Designing a minibinder against RegX3

The site on the sensory transduction protein RegX3 poses a problem of mixed chemistry. Arginines and glutamates lie among histidines, a tyrosine and small hydrophobic side chains, spread over helices and loops. A binder has to cover this surface while accommodating both signs of charge and the polar groups it shields from water.

Target sequence: MRRSWVEGWGLEQMPEKKRRVLECGWICADLDAYEITVKGEPVRVYLREFEILVLLLRNPNRVLRREEIIAAIWGDEGAVEERTIDVHIRRLREHLGGRKGAGAAIVTVRGVGYKLDTRRCGLAPAKASWESR

Starting binder, a helical design of 65 residues: QSIEEMNQIYDQSSKLFDKEFRKLKEKGDSKKMDQTTDLLDSFLKDLEGKTFKQFQELMDKILNQ

Folding the sequences together gives this model.
């Protein structure tokens, strides 16, 4: 079942060339390795932070309410408080390099939730040059 | 300290703080809510330096207050 779901993102059939990845500019999350890179450099995050980033990468430019984040990651049985989400977002931003790094792409929309702003994801490593061969 | 243990501590700490956040929300104590938020943030920031024993001691203090 998981492989079928990932298939919808065009990541299947990857002996070596392609992995299941989600990208926003310089941010890349590898769903197979549970790894994040920023500008191609590895970034360490905890599992809950990884899950939140993946959710944001799947919903670019959409404001996700704290309740939506809780439901997606902890399900119905999670009695997770919104302040805990706020802390996880803080930790995730810091691990992404804070305001001067990729953490700036995660925007707080006060009174509503959090958004991944694709204008703040930086330039993709392979697309910024004069050649695209 | 394996990454699995650290993810476990990360998650368990958050769950214990959820109980405290819930109590503070019911009281309407926004000052303590902010302080507790910062406390969780500080604990998780330095998690690689903490052992299970230190985590247990911190949680016992919080739960017994």
């Amino acid at each position: 079942m998981r492989r079928s779901w990932v298939e919808g993102w065009g990541l299947e059939q990857m002996p070596e060339k392609k992995r299941r990845v989600l990208e926003c500019g310089w941010i890349c999350a590898d769903l197979d390795a549970y790894e994040i890179t920023v500008k191609g450099e590895p970034v360490r995050v905890y599992l809950r932070e990884f899950e939140i980033l993946v959710l944001l990468l799947r919903n670019p430019n959409r404001v996700l309410r704290r309740e939506e984040i809780i439901a997606a990651i902890w399900g119905d049985e999670g009695a997770v408080e919104e302040r805990t989400i706020d802390v996880h977002i803080r930790r995730l931003r810091e691990h992404l390099g804070g305001r001067k790094g990729a953490g700036a792409a995660i925007v707080t929309v006060r009174g509503v939730g959090y958004k991944l702003d694709t204008r703040r994801c930086g330039l993709a490593p392979a697309k910024a040059s004069w050649e695209s061969r | 300290q394996s990454i699995e243990e650290m993810n476990q501590i990360y998650d368990q700490s958050s769950k214990l703080f959820d109980k405290e956040f819930r109590k503070l929300k019911e009281k309407g104590d926004s000052k303590k809510m902010d302080q507790t938020t910062d406390l969780l943030d500080s604990f998780l920031k330095d998690l690689e330096g903490k052992t299970f024993k230190q985590f247990q001691e911190l949680m016992d203090k919080i739960l017994n207050q």

All structures here are predictions, and every effect on binding is judged from them by computation, without measurement. Each step makes one or more replacements in the parent, the best design up to that point.

Step 1. Assuming the binder acquires S14I, the complex is predicted to be less stable. In the first helix, S14 only grazes target T84 and H88. Isoleucine packs against T84, but binder M6 loses target Y46 and binder N7 loses target L47. The branched side chain may gain its local contact by unseating the start of the helix.

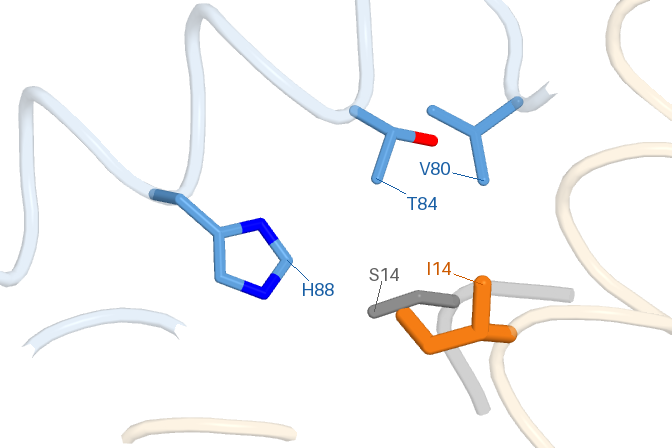
S14I beside target V80, T84 and H88, with the old side chain in gray, the new one in orange and target residues in blue. Dashes in these pictures mark polar contacts in a single prediction; the discussion ignores those that don't recur across predictions.

Step 2. As a result of D11P, predicted affinity decreases. The salt bridge from D11 to target R48 disappears, and proline offers no lasting contact in return. Binder M6 and N7 again let go, although F17 and R22 gain some packing. Lost charge pairing and proline's disruption of helical hydrogen bonding could both contribute.

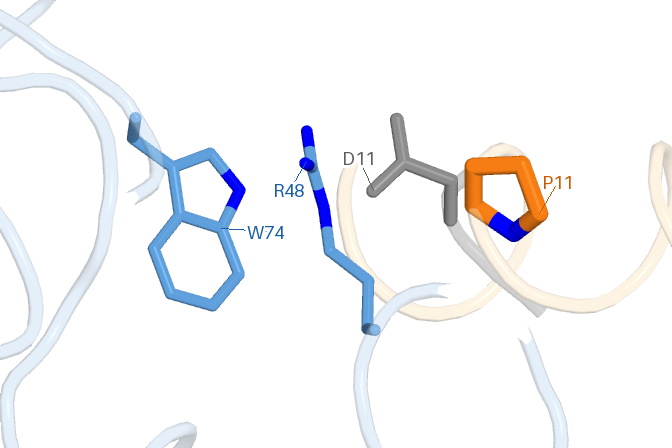
D11P with target R48 and W74.

Step 3. In terms of modelled binding, E57K is neither a gain nor a loss. This position in the third helix makes no stable contact with the target as either residue, which probably explains why reversing its charge is tolerated.

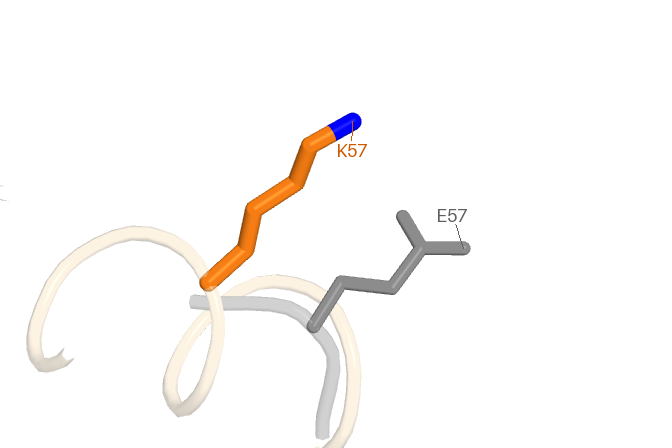
E57K, with the old binder overlaid on the new pose and no target residue near enough to draw.

Step 4. Together, Y10W, D11E and S14R seem to hurt predicted binding badly. Binder Y10 packs against target Y46, R48, E49 and H88, hydrogen bonding to E49 and H88. Tryptophan keeps only Y46 and H88. E11 preserves the salt bridge to target R48, and R14 reaches target W74, V80 and T84. Losing E49 and adding bulk at position 14 are both plausible causes, but they cannot be separated.

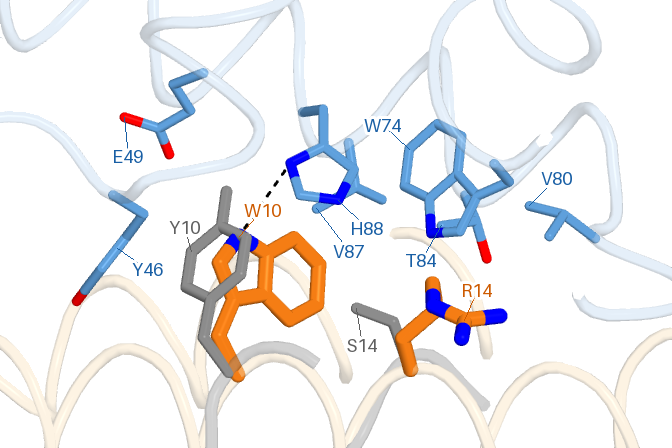
Y10W and S14R among target Y46, E49, W74, V80, T84, V87 and H88.

Step 5. Against the target, the variant with D18G and L40V is predicted to perform far worse than the parent. Binder D18 packs against target V80 and E81 and hydrogen bonds to T84 and the E81 backbone. Glycine gives up nearly all of this, and binder R22 loses its bond to the target A79 backbone. V40, in the second helix, still meets target V87. Suspicion therefore falls on glycine, also a poor helix former, though it is not tested alone.

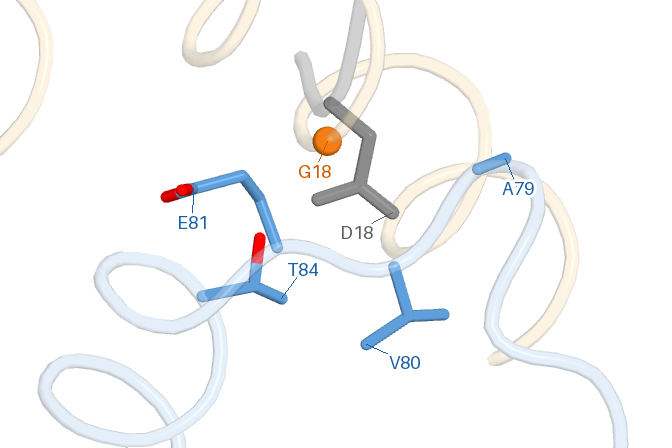
D18G with target A79, V80, E81 and T84.

Step 6. With Y10F, the modelled complex becomes less stable. Phenylalanine still packs against target Y46, R48 and H88, but without the hydroxyl it cannot hydrogen bond to E49 or H88. This isolated replacement suggests that the polar tip matters here, beyond the packing of the ring.

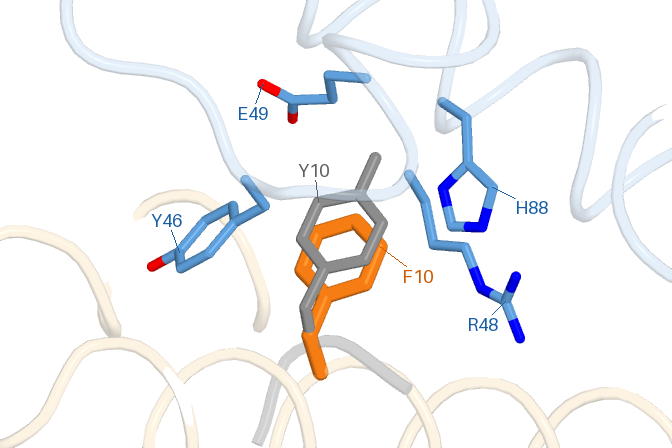
Y10F with target Y46, R48, E49 and H88, the old binder overlaid on the new pose.

Step 7. With D11Q and D41R, predicted affinity falls sharply. In the parent, D11 pairs with target R48, and D41 with target R90 and R91. The variant cannot be placed reliably on the target, so its contacts are unknown. Removing these acids while aiming an arginine at other arginines is a likely electrostatic penalty.

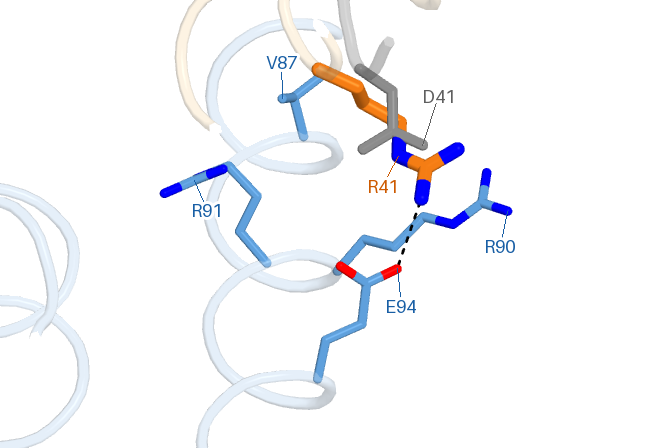
D41R near target V87, R90, R91 and E94.

Step 8. For predicted binding, D41P is a large setback from the parent. Proline rests against target V87 and R90 but forfeits the salt bridges to R90 and R91. Binder F21 and M33 also lose packing. Proline may both distort the second helix and leave the arginines without a polar partner.

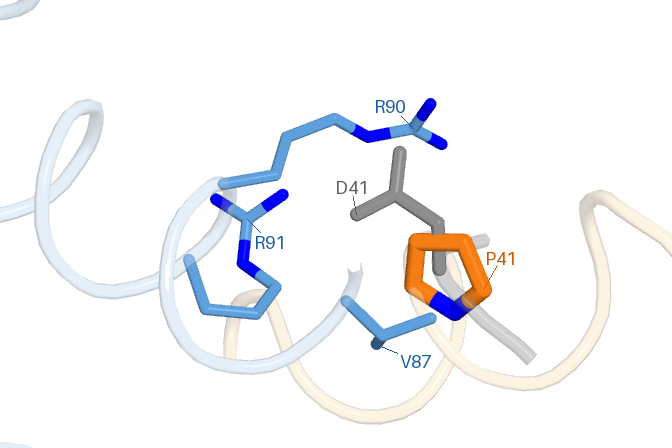
D41P with target V87, R90 and R91.

Step 9. The combination of Y10Q, L16F and D18N seems not to matter for modelled binding. Q10 loses target Y46 but still hydrogen bonds to E49 and adds a bond to the R48 backbone. N18 retains the aspartate's hydrogen bonds and adds the target A79 backbone, while position 16 stays out of contact. Amides may preserve the essential polar contacts, although gains and losses could be cancelling.

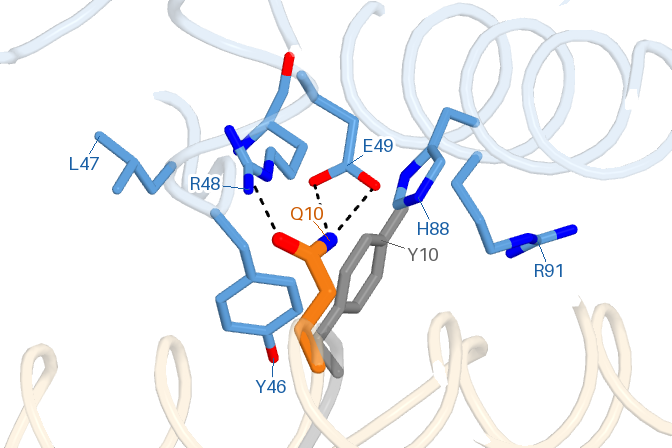
Y10Q with target Y46, L47, R48, E49, H88 and R91.

Step 10. The variant carrying I3Y and K15R is predicted to perform better than the parent, and it becomes the new parent. Y3 keeps the isoleucine's packing against target Y46 and adds a hydrogen bond to the V45 backbone. K15 has no steady partner, whereas R15 lies near target R48, a seemingly unfavorable pairing of like charges. The added bond is the visible gain, but neither replacement can be credited individually.

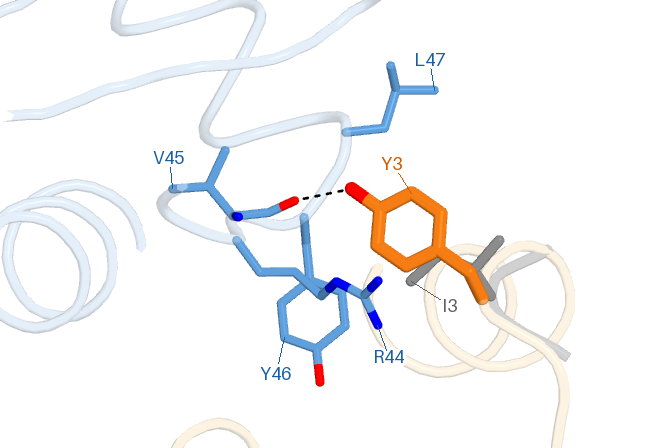
I3Y with target R44, V45, Y46 and L47.

Step 11. Assuming the binder acquires D18N, the complex is expected to be more stable, so this replacement is carried forward. Asparagine keeps the packing against target V80 and the bonds to T84 and the E81 backbone, while losing packing against E81. Binder F17 now rests on target R83 and T84, and D11 packs against target R48, although binder M33 loses R83 and D38 loses its bridge to R90. The gain may come from this resettling, and the bonds at position 18 evidently need no charge.

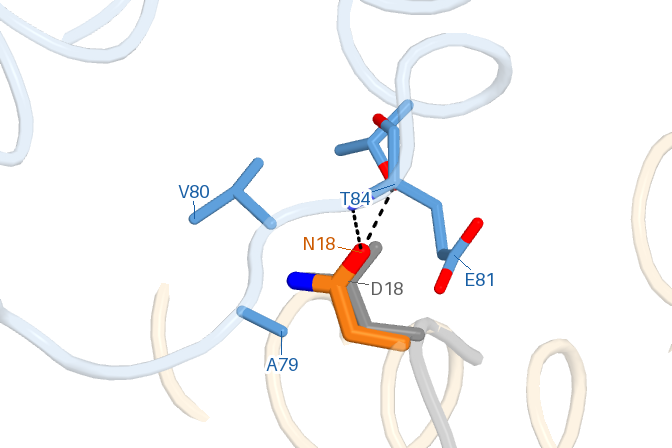
D18N with target A79, V80, E81 and T84.

Step 12. As a result of R15Y, F17L and F21H, computed affinity decreases. Y15 gives up the salt bridge that R15 makes with target E77 in this parent. L17 loses the phenylalanine's packing against target R83 and only brushes T84. H21 still meets target E81 and R83, but binder T37 loses R83. Poorer coverage of that arginine may contribute, though no single replacement is isolated.

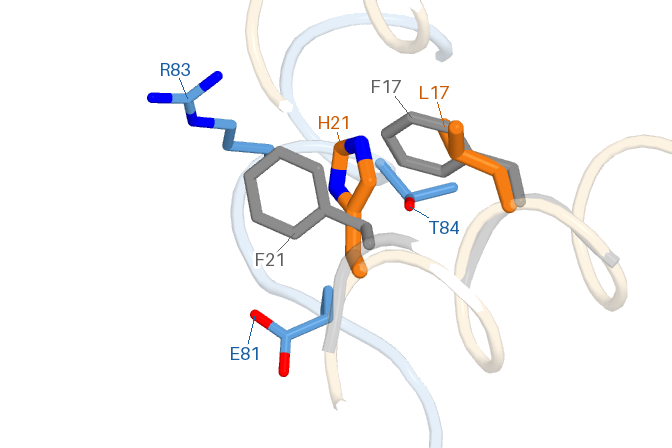
F21H and F17L with target E81, R83 and T84.

Step 13. Taken together, M6V and N7M are a large loss in predicted binding. Valine lacks the methionine's reach to target Y46. M7 packs against target L47 and R48 but cannot reproduce the asparagine's hydrogen bond to the L47 backbone. The binder shifts, breaking the bonds from its Y3 to target V45 and its Y10 to target E49. Positions 6 and 7 may jointly keep the helix in register.

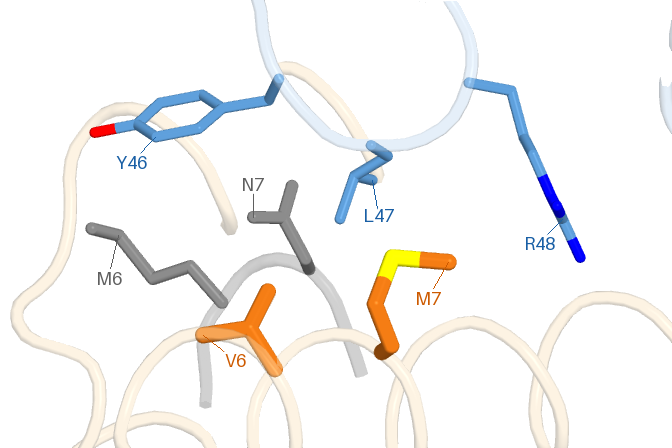
N7M and M6V with target Y46, L47 and R48.

Step 14. The pair N7K and F17Y seems very harmful to modelled binding. K7 touches target L47 without the backbone hydrogen bond, and Y17 makes only glancing contact with target R83 and T84, where phenylalanine packs. Binder Y3 also loses target V45 and Y46. Losing the N7 bond is a theme shared with step 13, although a second replacement confounds both cases.

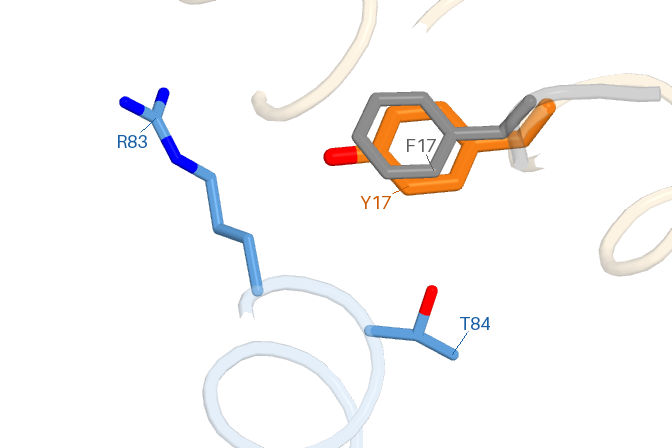
F17Y with target R83 and T84.

Step 15. Against the target, the F21Y variant is predicted to perform on par with the parent, which is retained. Either ring packs against target E81 and R83. The added hydroxyl finds no hydrogen bond partner on the target, consistent with the unchanged result.

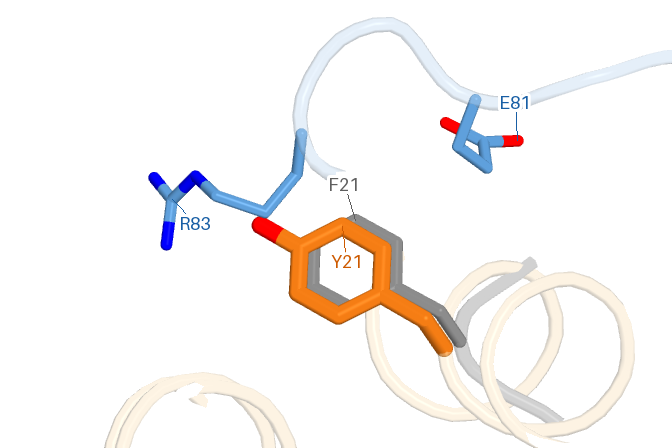
F21Y with target E81 and R83.

Step 16. Given L40I and D41N, the complex is expected to be about as stable as before, and the parent stays. I40 covers target V87 as leucine does. N41 surrenders the salt bridges but packs against target V87 and R90 and hydrogen bonds to R91. A neutral polar group can apparently stand in for the acid, at least alongside isoleucine.

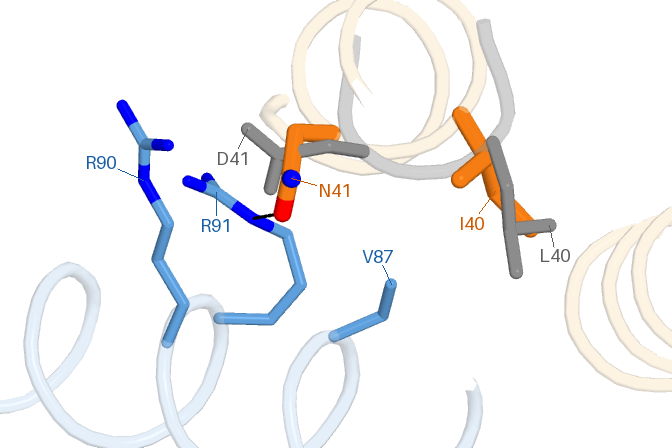
D41N and L40I with target V87, R90 and R91.

Step 17. With N18D, F21Y and L58E, predicted affinity increases, and all three pass into the new parent. D18 regains packing against target E81 and keeps the same hydrogen bonds. Y21 matches the phenylalanine's contacts, position 58 in the third helix touches no target residue, and binder Y3 gains packing against target V45. These small changes do not explain the gain. F21Y alone is neutral and N18D undoes an earlier improvement, so context or an indirect effect of L58E may be involved.

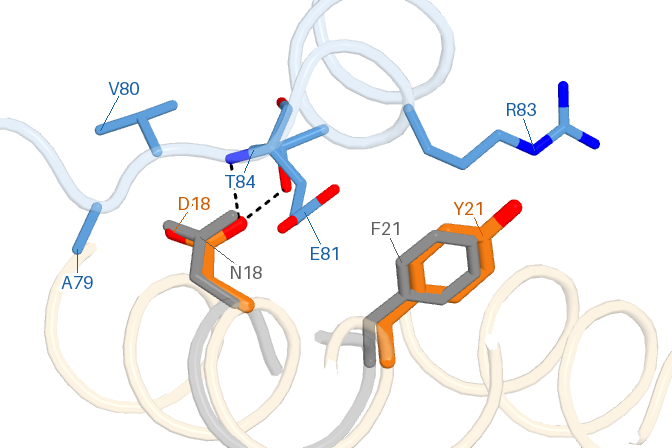
N18D and F21Y with target A79, V80, E81, R83 and T84.

Step 18. In terms of computed binding, Y3A is level with the parent, which keeps its tyrosine. Alanine abandons the packing against target R44, V45 and Y46 and the bond to the V45 backbone. These contacts appear dispensable in this parent, which cautions against crediting Y3 for step 10.

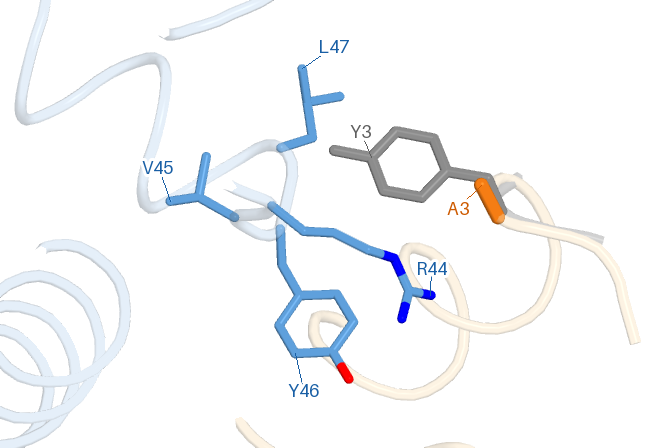
Y3A with target R44, V45, Y46 and L47.

Step 19. Combined, R15E and D41K seem to hurt predicted binding severely. E15 removes the like charge near target R48 but finds no stable partner. K41 packs against target V87 and R90, yet exchanges the salt bridges to R90 and R91 for a positive charge beside R90. Repulsion there would agree with step 7, though R15E may share the blame.

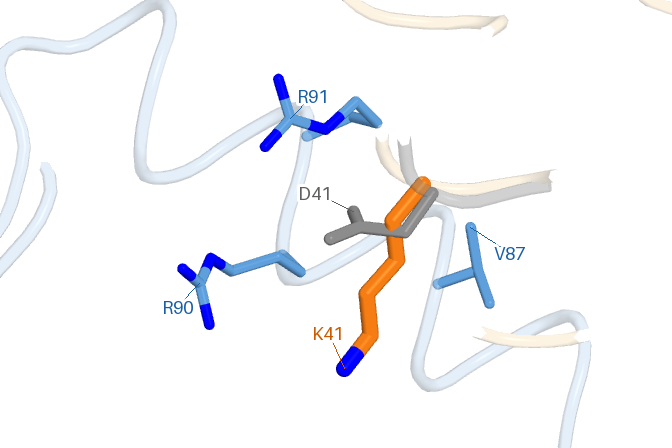
D41K with target V87, R90 and R91.

The best design overall comes from step 17. It differs from the start by I3Y, K15R, F21Y and L58E, and is predicted to bind far better, with a confidently modelled interface.

Final sequence: QSYEEMNQIYDQSSRLFDKEYRKLKEKGDSKKMDQTTDLLDSFLKDLEGKTFKQFQEEMDKILNQ

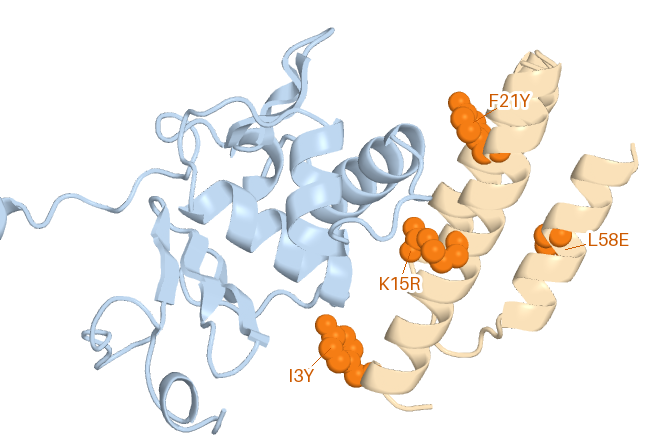
The final complex, with the target in pale blue, the binder in pale orange and side chains that differ from the start as orange spheres.

The predictions favor a binder whose first helix presents well-placed polar groups. Position 10 should hydrogen bond to target E49, as tyrosine and glutamine do, and position 18 should be aspartate or asparagine, reaching target T84 and the E81 backbone. The favored designs also keep M6 on target Y46, N7 bonded to the target L47 backbone, and an acid at position 11 facing target R48. Phenylalanine at 17 and phenylalanine or tyrosine at 21 cover the region around target R83, while binder R22 and K25, never varied, pair with target E81.

On the second helix, the models favor leucine or isoleucine at 40 against target V87, and aspartate or asparagine at 41 facing target R90 and R91. Positions 3 and 57 appear tolerant. The predictions argue against proline at 11 or 41, bulk at 14 and loss of the polar tip at 10. On the less direct evidence of combined replacements, they also discourage glycine at 18, replacing N7, and a positive charge at 41.